# A nanobody against a Streptomyces HTH luxR-type domain-containing protein

The target is an HTH luxR-type domain-containing protein from Streptomyces.

Target sequence: MGGCSPEAELTAREYQVLNHLGAGLTQRQVARRLEISPHTVDTYVKRIRKKIGPGNKAHLAQATFLQLL

Starting nanobody, numbered sequentially along the chain: QVQLQESGGGLVQAGGSLRLSCAASGSTSSIVATGWYRQAPGKEREFVAGILRGGKTAYADSVKGRFTISRDNDTVYLQMNSLKPEDTAVYYCAALVIERGSDIRVYDYWGQGTQVTVSS

Computed backbone of the complex, before any changes:
Amino acid sequence: MGGCSPEAELTAREYQVLNHLGAGLTQRQVARRLEISPHTVDTYVKRIRKKIGPGNKAHLAQATFLQLL
Amino acid sequence: QVQLQESGGGLVQAGGSLRLSCAASGSTSSIVATGWYRQAPGKEREFVAGILRGGKTAYADSVKGRFTISRDNDTVYLQMNSLKPEDTAVYYCAALVIERGSDIRVYDYWGQGTQVTVSS
């Protein structure tokens, strides 16, 4: 099982959200950092989950991330 | 590009311990999360444990209290204590990676796997 699985494409904002969450920021901290509401951050998290979550081959490695959102 | 190399697998008696290592190389600053997965013969691959770049961890219920994931620089470890025969599987390291260029893409990179066999 070596190599790279199929990719998902992120928007610039989705990248910022995912990157900050991966660095350990909470959703509220991400909201403050990006100067958007916590509701808006939650919307981005839902979009990211659809792109990298269950139903995509990449989702297995990403289960860690999804459990910690 | 990221390469992952697992090591530390082997044969151990029930109740024993093993420590798995996953060494990452290449564009390792692009790794957002690293995790361990396992697959026993005839079963689906399942999540075992994971760690975010920022240090938060998660575990499958079946291993909580027995396994500990940690990271030192570009190497992620899985300390496995109180091993049981049902822990027998091939263990895979995997990393979630964001690569930025003309667009932004998310990839899973996988290692080749390391066999863990727990005898009664």
């Amino acid at each position: 099982m070596g190599g790279c699985s199929p990719e998902a494409e992120l928007t610039a904002r989705e990248y910022q959200v995912l990157n900050h969450l991966g660095a350990g920021l909470t959703q509220r901290q991400v909201a403050r950092r990006l100067e958007i509401s916590p509701h808006t951050v939650d919307t981005y998290v839902k979009r990211i989950r659809k792109k990298i979550g269950p139903g995509n081959k990449a989702h297995l490695a990403q289960a860690t991330f999804l459990q910690l959102l | 590009q990221v390469q992952l190399q697992e090591s530390g697998g082997g044969l151990v008696q029930a109740g024993g311990s093993l420590r798995l290592s996953c060494a990452a190389s290449g564009s390792t600053s692009s790794i957002v999360a690293t995790g361990w997965y396992r697959q026993a013969p005839g079963k689906e691959r399942e999540f075992v444990a994971g760690i975010l770049r920022g240090g938060k961890t998660a575990y499958a219920d079946s291993v909580k209290g027995r396994f500990t994931i940690s990271r030192d620089n570009d190497t992620v470890y899985l300390q496995m204590n109180s091993l049981k025969p049902e822990d027998t599987a091939v263990y895979y390291c995997a990393a979630l990676v964001i690569e930025r260029g003309s667009d932004i893409r998310v990839y899973d990179y996988w290692g080749q796997g390391t066999q863990v066999t727990v005898s009664s």

All structures here are computed, and every binding outcome is a prediction drawn from them rather than a measurement.

## Variant 1

The binder's CDR3 takes arginine in place of Ile104 and leucine in place of Tyr107. Ile104 lies against the target's Leu10 and Tyr15, with a backbone hydrogen bond to Leu10, while Tyr107 rests on target Cys4 and Glu7.

The pair comes out behind in the prediction, so the starting design remains the baseline. Arg104 keeps the old contacts and reaches target Thr11 and Ala12, but Leu107 only grazes Cys4, and binder Asp108 loses its backbone bond to target Ser5. Either change could be responsible.

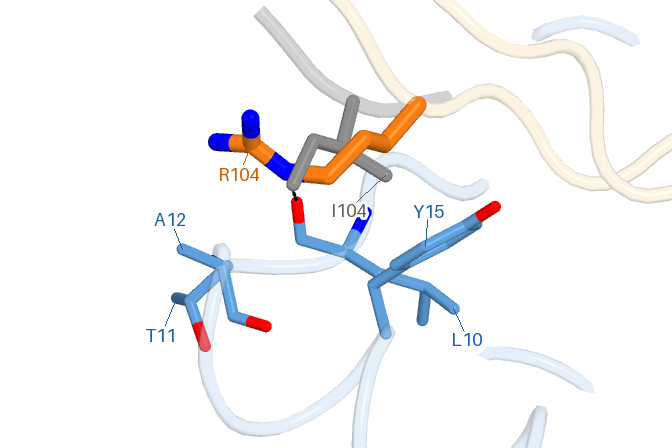
Arginine in place of binder Ile104 near target Leu10, Thr11, Ala12 and Tyr15, with the old side chain gray, the new one orange and the target's residues blue. The close-ups each come from a single predicted structure, whose polar contacts are dashed; the description keeps to bonds found in a majority of the models.

## Variant 2

The only change is methionine in place of Ile104, the binder's contact with target Leu10 and Tyr15.

This is predicted to weaken binding and is dropped. Methionine makes the same contacts, so they do not explain the result. Its flexible chain may fit less snugly than branched isoleucine.

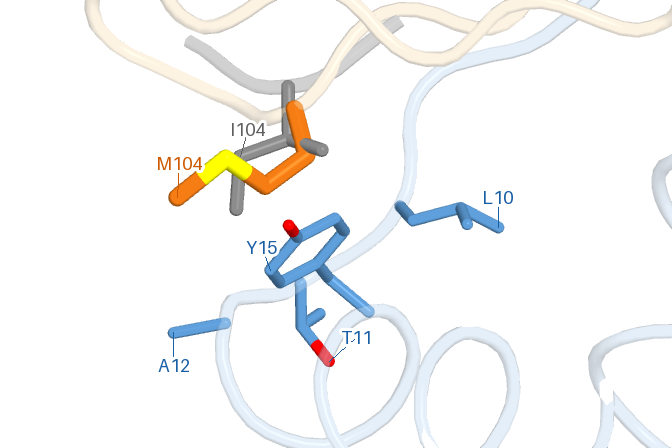
Methionine in place of binder Ile104, beside target Leu10 and Tyr15.

## Variant 3

CDR2 receives tyrosine in place of Gly54, whose backbone hydrogen-bonds to that of target Gly22.

The predicted effect is negative, and glycine stays. The ring reaches target Ala23 and Gly24, but binder positions 53 and 54 both lose their backbone bonds to Gly22. The loop probably needs glycine's small size or conformational freedom to approach so closely.

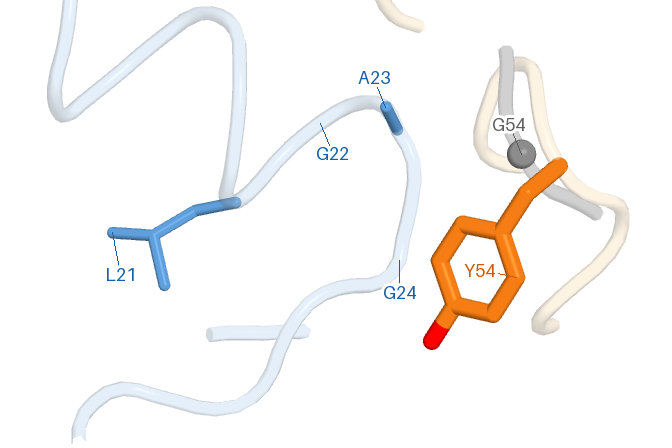
Tyrosine in place of binder Gly54, near target Gly22, Ala23 and Gly24.

## Variant 4

This variant has tyrosine in place of Gly35 in CDR1 and threonine in place of Leu96 in CDR3. Gly35 has no lasting contact, whereas Leu96 sits against target Gln62 and Phe65.

Together they are expected to hurt, and neither is kept. Tyr35 meets target Pro54, Thr64 and Phe65, but Thr96 only brushes target Gly53 and Pro54, and binder Tyr37 loses its hold on target Ala61. Lost leucine packing may outweigh the added ring, though the two effects cannot be separated.

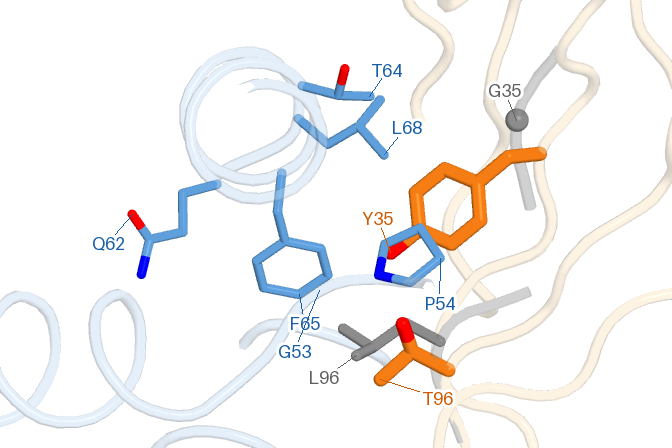
Tyrosine in place of binder Gly35 and threonine in place of Leu96, with target Pro54, Gln62, Thr64 and Phe65.

## Variant 5

Here the binder carries phenylalanine in place of Gly54, the backbone partner of target Gly22.

It falls behind the baseline in the prediction and is set aside. Phe54 touches target Ala23, but both backbone bonds to Gly22 disappear again. This suggests that tyrosine's hydroxyl was not the problem.

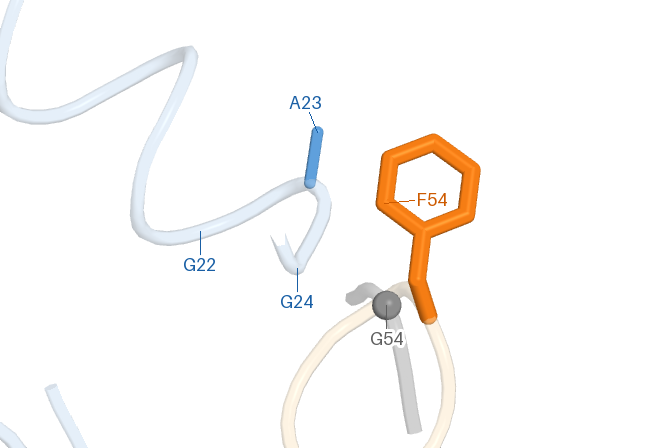
Phenylalanine in place of binder Gly54, beside target Gly22, Ala23 and Gly24.

## Variant 6

The change is phenylalanine in place of Gly50, a CDR2 residue with no consistent target contact.

Predicted binding is about the same, so the baseline stands. The ring settles against target Phe65 and Leu68, while binder Leu52 loses Leu68. One hydrophobic contact may simply be replacing another.

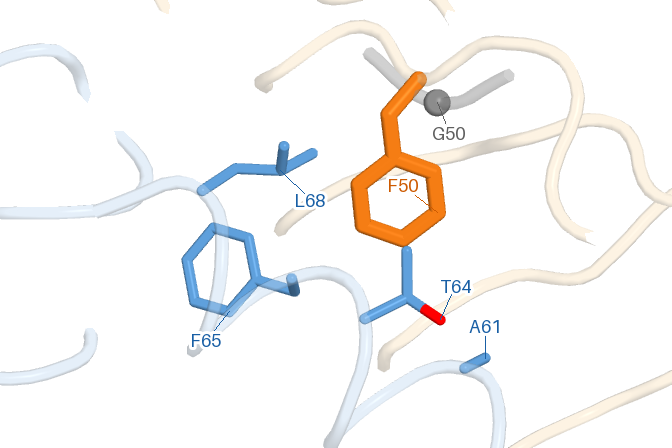
Phenylalanine in place of binder Gly50, near target Phe65 and Leu68.

## Variant 7

Tyrosine in place of Gly54 is now combined with histidine in place of Leu96. The original residues bond to target Gly22 and lie against target Gln62 and Phe65, respectively.

The combination comes out far behind in the prediction and is discarded. No reliable binding arrangement emerges, so its contacts cannot be read. Tyr54 alone costs less, which suggests that polar histidine adds to the damage at a position suited to leucine.

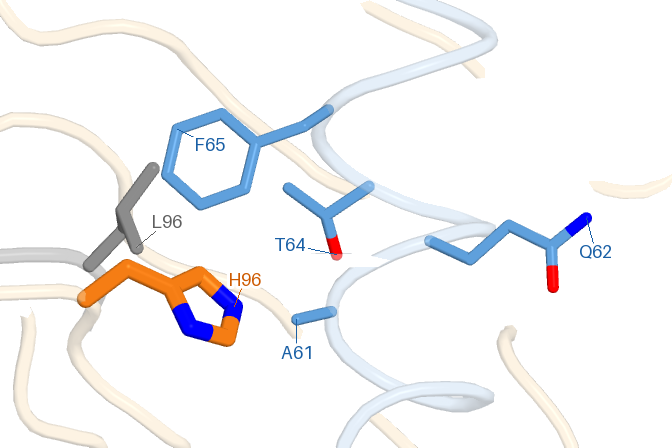
Histidine in place of binder Leu96, with target Ala61, Gln62, Thr64 and Phe65.

## Variant 8

The binder takes histidine in place of Ile104, which rests on target Leu10 and Tyr15.

The change is expected to hurt and is not retained. His104 preserves those contacts and adds target Ala12, but binder Tyr37 loses target Ala61 and binder Leu96 loses target Gln62. Judging by all three replacements, this patch seems to prefer a compact, branched hydrophobic side chain.

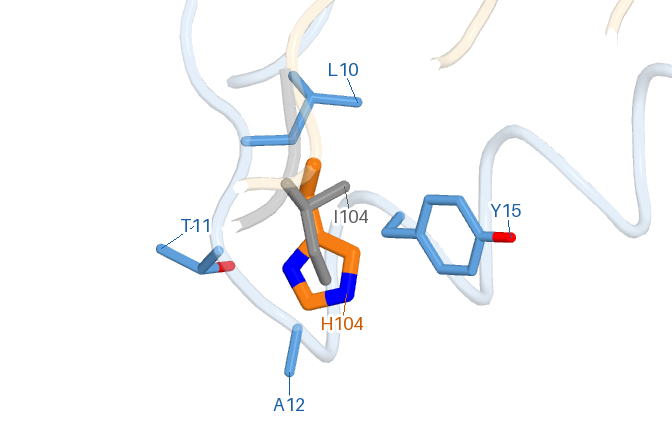
Histidine in place of binder Ile104, beside target Leu10, Ala12 and Tyr15.

## Variant 9

CDR3 gets threonine in place of Asp108, which touches target Ala61 and Gln62 and forms a backbone hydrogen bond with target Ser5.

This is predicted to strengthen binding, and it becomes the baseline. Thr108 keeps the Ser5 bond but leaves Ala61 and Gln62. Elsewhere, binder Val32 gains target Leu18 and binder Gln112 gains target Met1. A neutral side chain may be easier to bury here than a carboxylate, especially against a target segment that is itself acidic.

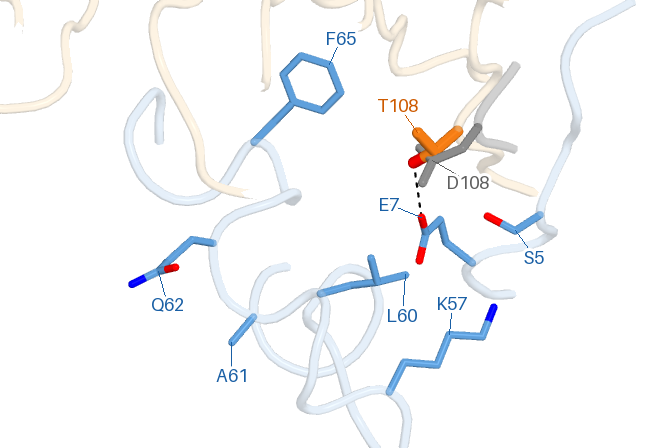
Threonine in place of binder Asp108, with target Ser5, Glu7, Ala61 and Gln62.

## Variant 10

Two CDR3 changes join Thr108: arginine in place of Glu99 and alanine in place of Tyr107. Glu99 has no stable target partner, and Tyr107 touches target Cys4.

The predicted effect is positive, and both enter the baseline. Arg99 forms a salt bridge with target Glu7, and Ala107 also lies against Glu7. Reversing the charge near an acidic residue is a plausible cause, but neither change is tested alone.

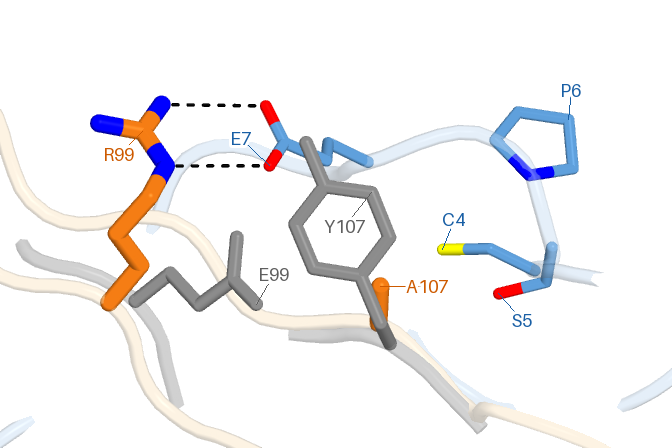
Arginine in place of binder Glu99 and alanine in place of Tyr107, near target Cys4 and Glu7.

## Variant 11

This variant puts tryptophan in place of Gly35 in CDR1 and proline in place of Lys56 in CDR2. The old residues only skim target Phe65 and Leu68, respectively.

The pair comes out ahead in the prediction and is carried forward. Trp35 lies against Phe65, Pro56 meets target Gly24, and binder Leu96 gains target Leu18. Tryptophan may fill a hydrophobic gap while proline steadies CDR2, though their shares are unknown. Unlike the earlier Tyr35, this ring has Leu96 still alongside it.

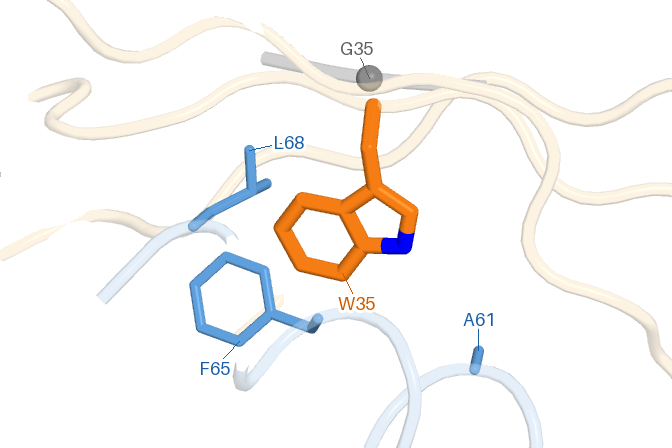
Tryptophan in place of binder Gly35, with target Ala61, Phe65 and Leu68.

## Variant 12

CDR2 takes threonine in place of Ala58, which sits against target Leu68.

Binding is predicted to weaken sharply, so alanine stays. Thr58 keeps Leu68 and adds target Gln67, while binder Ala33 loses target Phe65. A hydroxyl may sit poorly beside leucine, but the contacts do not account for so large a drop.

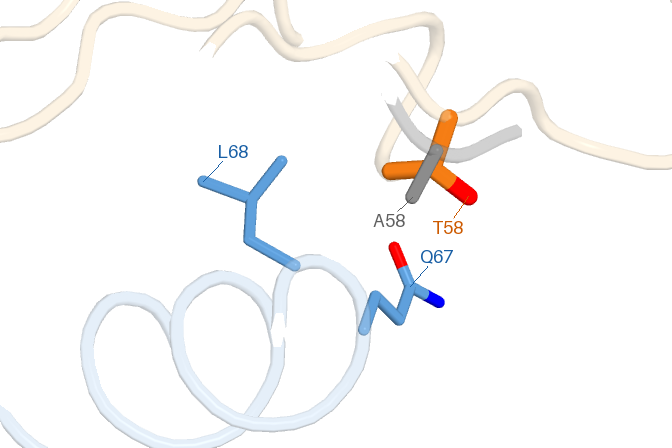
Threonine in place of binder Ala58, beside target Gln67 and Leu68.

## Variant 13

The changes are valine in place of Ala58 and phenylalanine in place of Arg100. Ala58 touches target Leu68, and Arg100, in CDR3, both rests on and hydrogen-bonds to target Tyr15.

The prediction is roughly level with the baseline, and neither is adopted. Val58 reaches target Phe65 as well as Leu68, and Phe100 stays on Tyr15 without the hydrogen bond. Valine resembles threonine in shape, so polarity may matter more than size at 58, although the two changes could be offsetting each other.

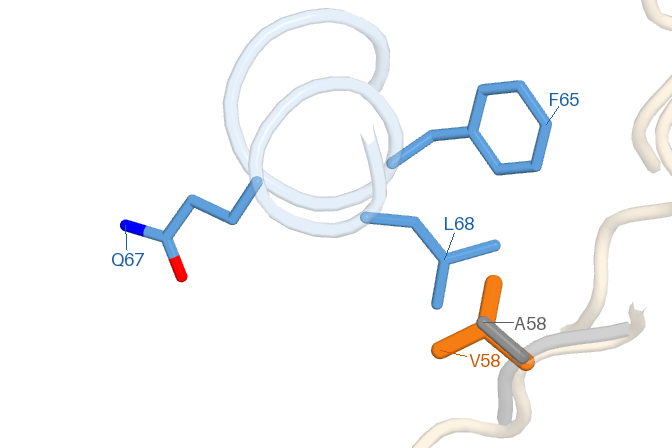
Valine in place of binder Ala58, near target Phe65, Gln67 and Leu68.

## Variant 14

The binder has glycine in place of Arg105, a CDR3 residue lying along target Glu7 and Glu9.

The predicted effect is neutral, leaving the baseline as it is. Gly105 makes only faint contact with target Glu7, Ala8 and Glu9, while binder Arg99 packs more closely on Glu7. With Arg99 supplying the salt bridge, Arg105 appears dispensable.

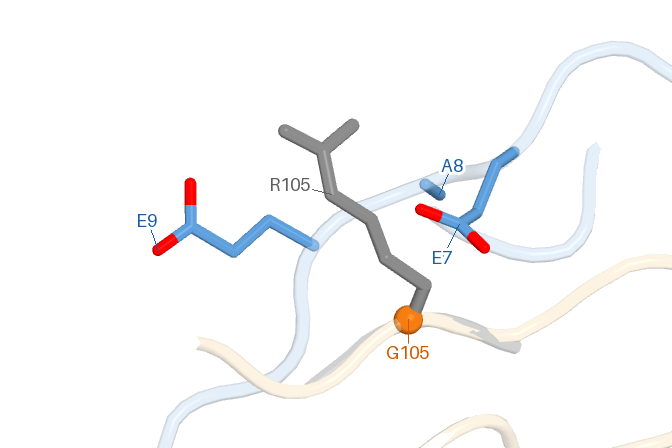
Glycine in place of binder Arg105, beside target Glu7, Ala8 and Glu9.

## Variant 15

This variant has aspartate in place of Gly54, whose backbone still pairs with target Gly22.

It is expected to hurt badly and is dropped. The binder shifts on the target, Asp54 finds no lasting partner, and binder Arg53 loses its hydrogen bonds to target Asn19 and Gly22. Since a small acidic residue disrupts this pairing just as the rings do, glycine itself seems to be needed.

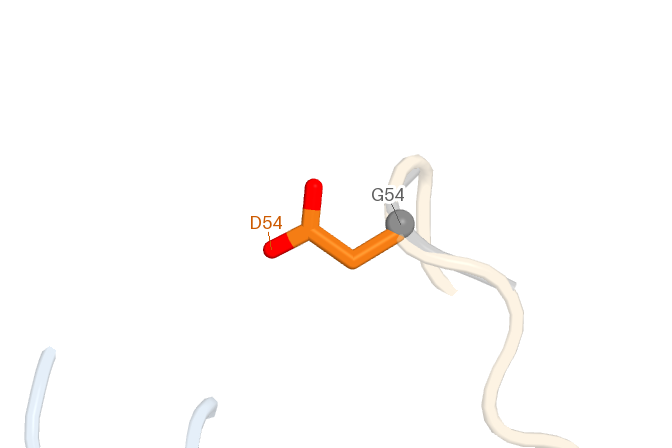
Aspartate in place of binder Gly54, with the baseline binder superimposed on the variant's pose.

## Variant 16

CDR3 receives leucine in place of Arg99 and proline in place of Thr108. Arg99 forms the salt bridge to target Glu7, and Thr108 hydrogen-bonds to target Ser5 through its backbone.

The pair is predicted to weaken binding and is not kept. Leu99 touches Glu7 without pairing charges, although binder Arg105 takes up that role. Pro108 retains the backbone-to-backbone bond with Ser5 and meets target Ile52, but loses another bond to Ser5, perhaps because proline has no amide hydrogen. Either loss could explain the outcome.

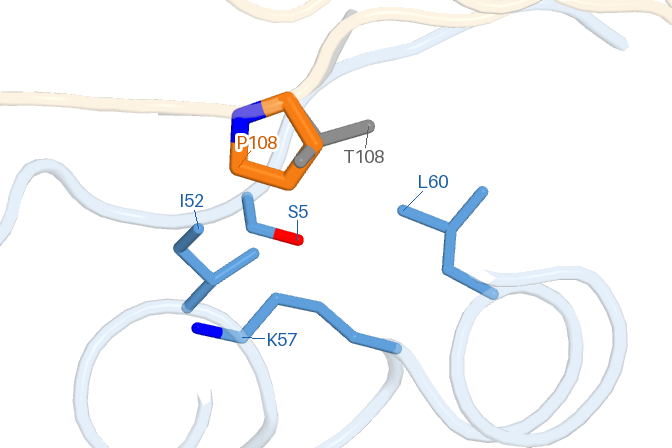
Proline in place of binder Thr108, with target Ser5, Ile52, Lys57 and Leu60.

## The resulting design

The best design is variant 11, which carries Trp35, Pro56, Arg99, Ala107 and Thr108. It comes out far ahead of the start in the prediction, with a confidently modelled interface.

Final sequence: QVQLQESGGGLVQAGGSLRLSCAASGSTSSIVATWWYRQAPGKEREFVAGILRGGPTAYADSVKGRFTISRDNDTVYLQMNSLKPEDTAVYYCAALVIRRGSDIRVATYWGQGTQVTVSS

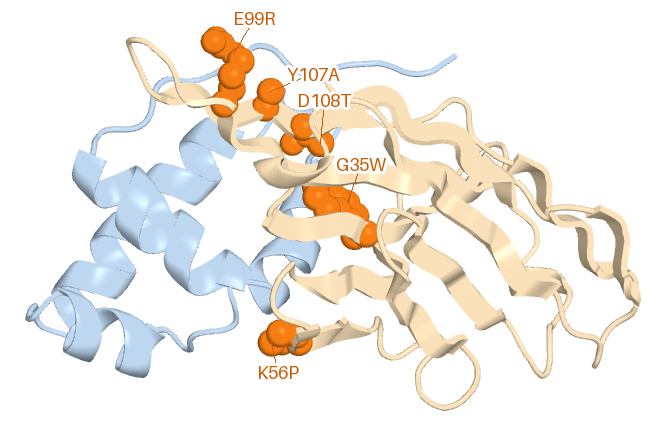
The final complex, with the target pale blue, the binder pale orange and the side chains that differ from the start as orange spheres.

## What this target wants from a binder

The predictions favor a binder that follows the target's N-terminal segment with backbone hydrogen bonds, from binder Ile104, Val106, Thr108 and Trp110 to target Leu10, Ala8, Ser5 and Gly3, respectively. Along this stretch they prefer isoleucine at 104 and neutral threonine over aspartate at 108. Arginine at 99, introduced together with alanine at 107, complements target Glu7, while the side chain at 105 then matters little.

The target's helices call for hydrophobic partners: binder Leu96 and Ile98 against target Leu18, Leu96 and Trp35 against target Phe65, and binder Phe47 and Ala58 against target Leu68. Trp35 is supported only in combination with Pro56. In CDR2, the models favor Arg53 and Gly54 holding target Asn19 and Gly22 through hydrogen bonds.

The predictions argue against replacing Gly54 or Ile104, against threonine at 58 and, less directly, against polar residues at 96. They do not reward extra contacts that come at the cost of the backbone pairing.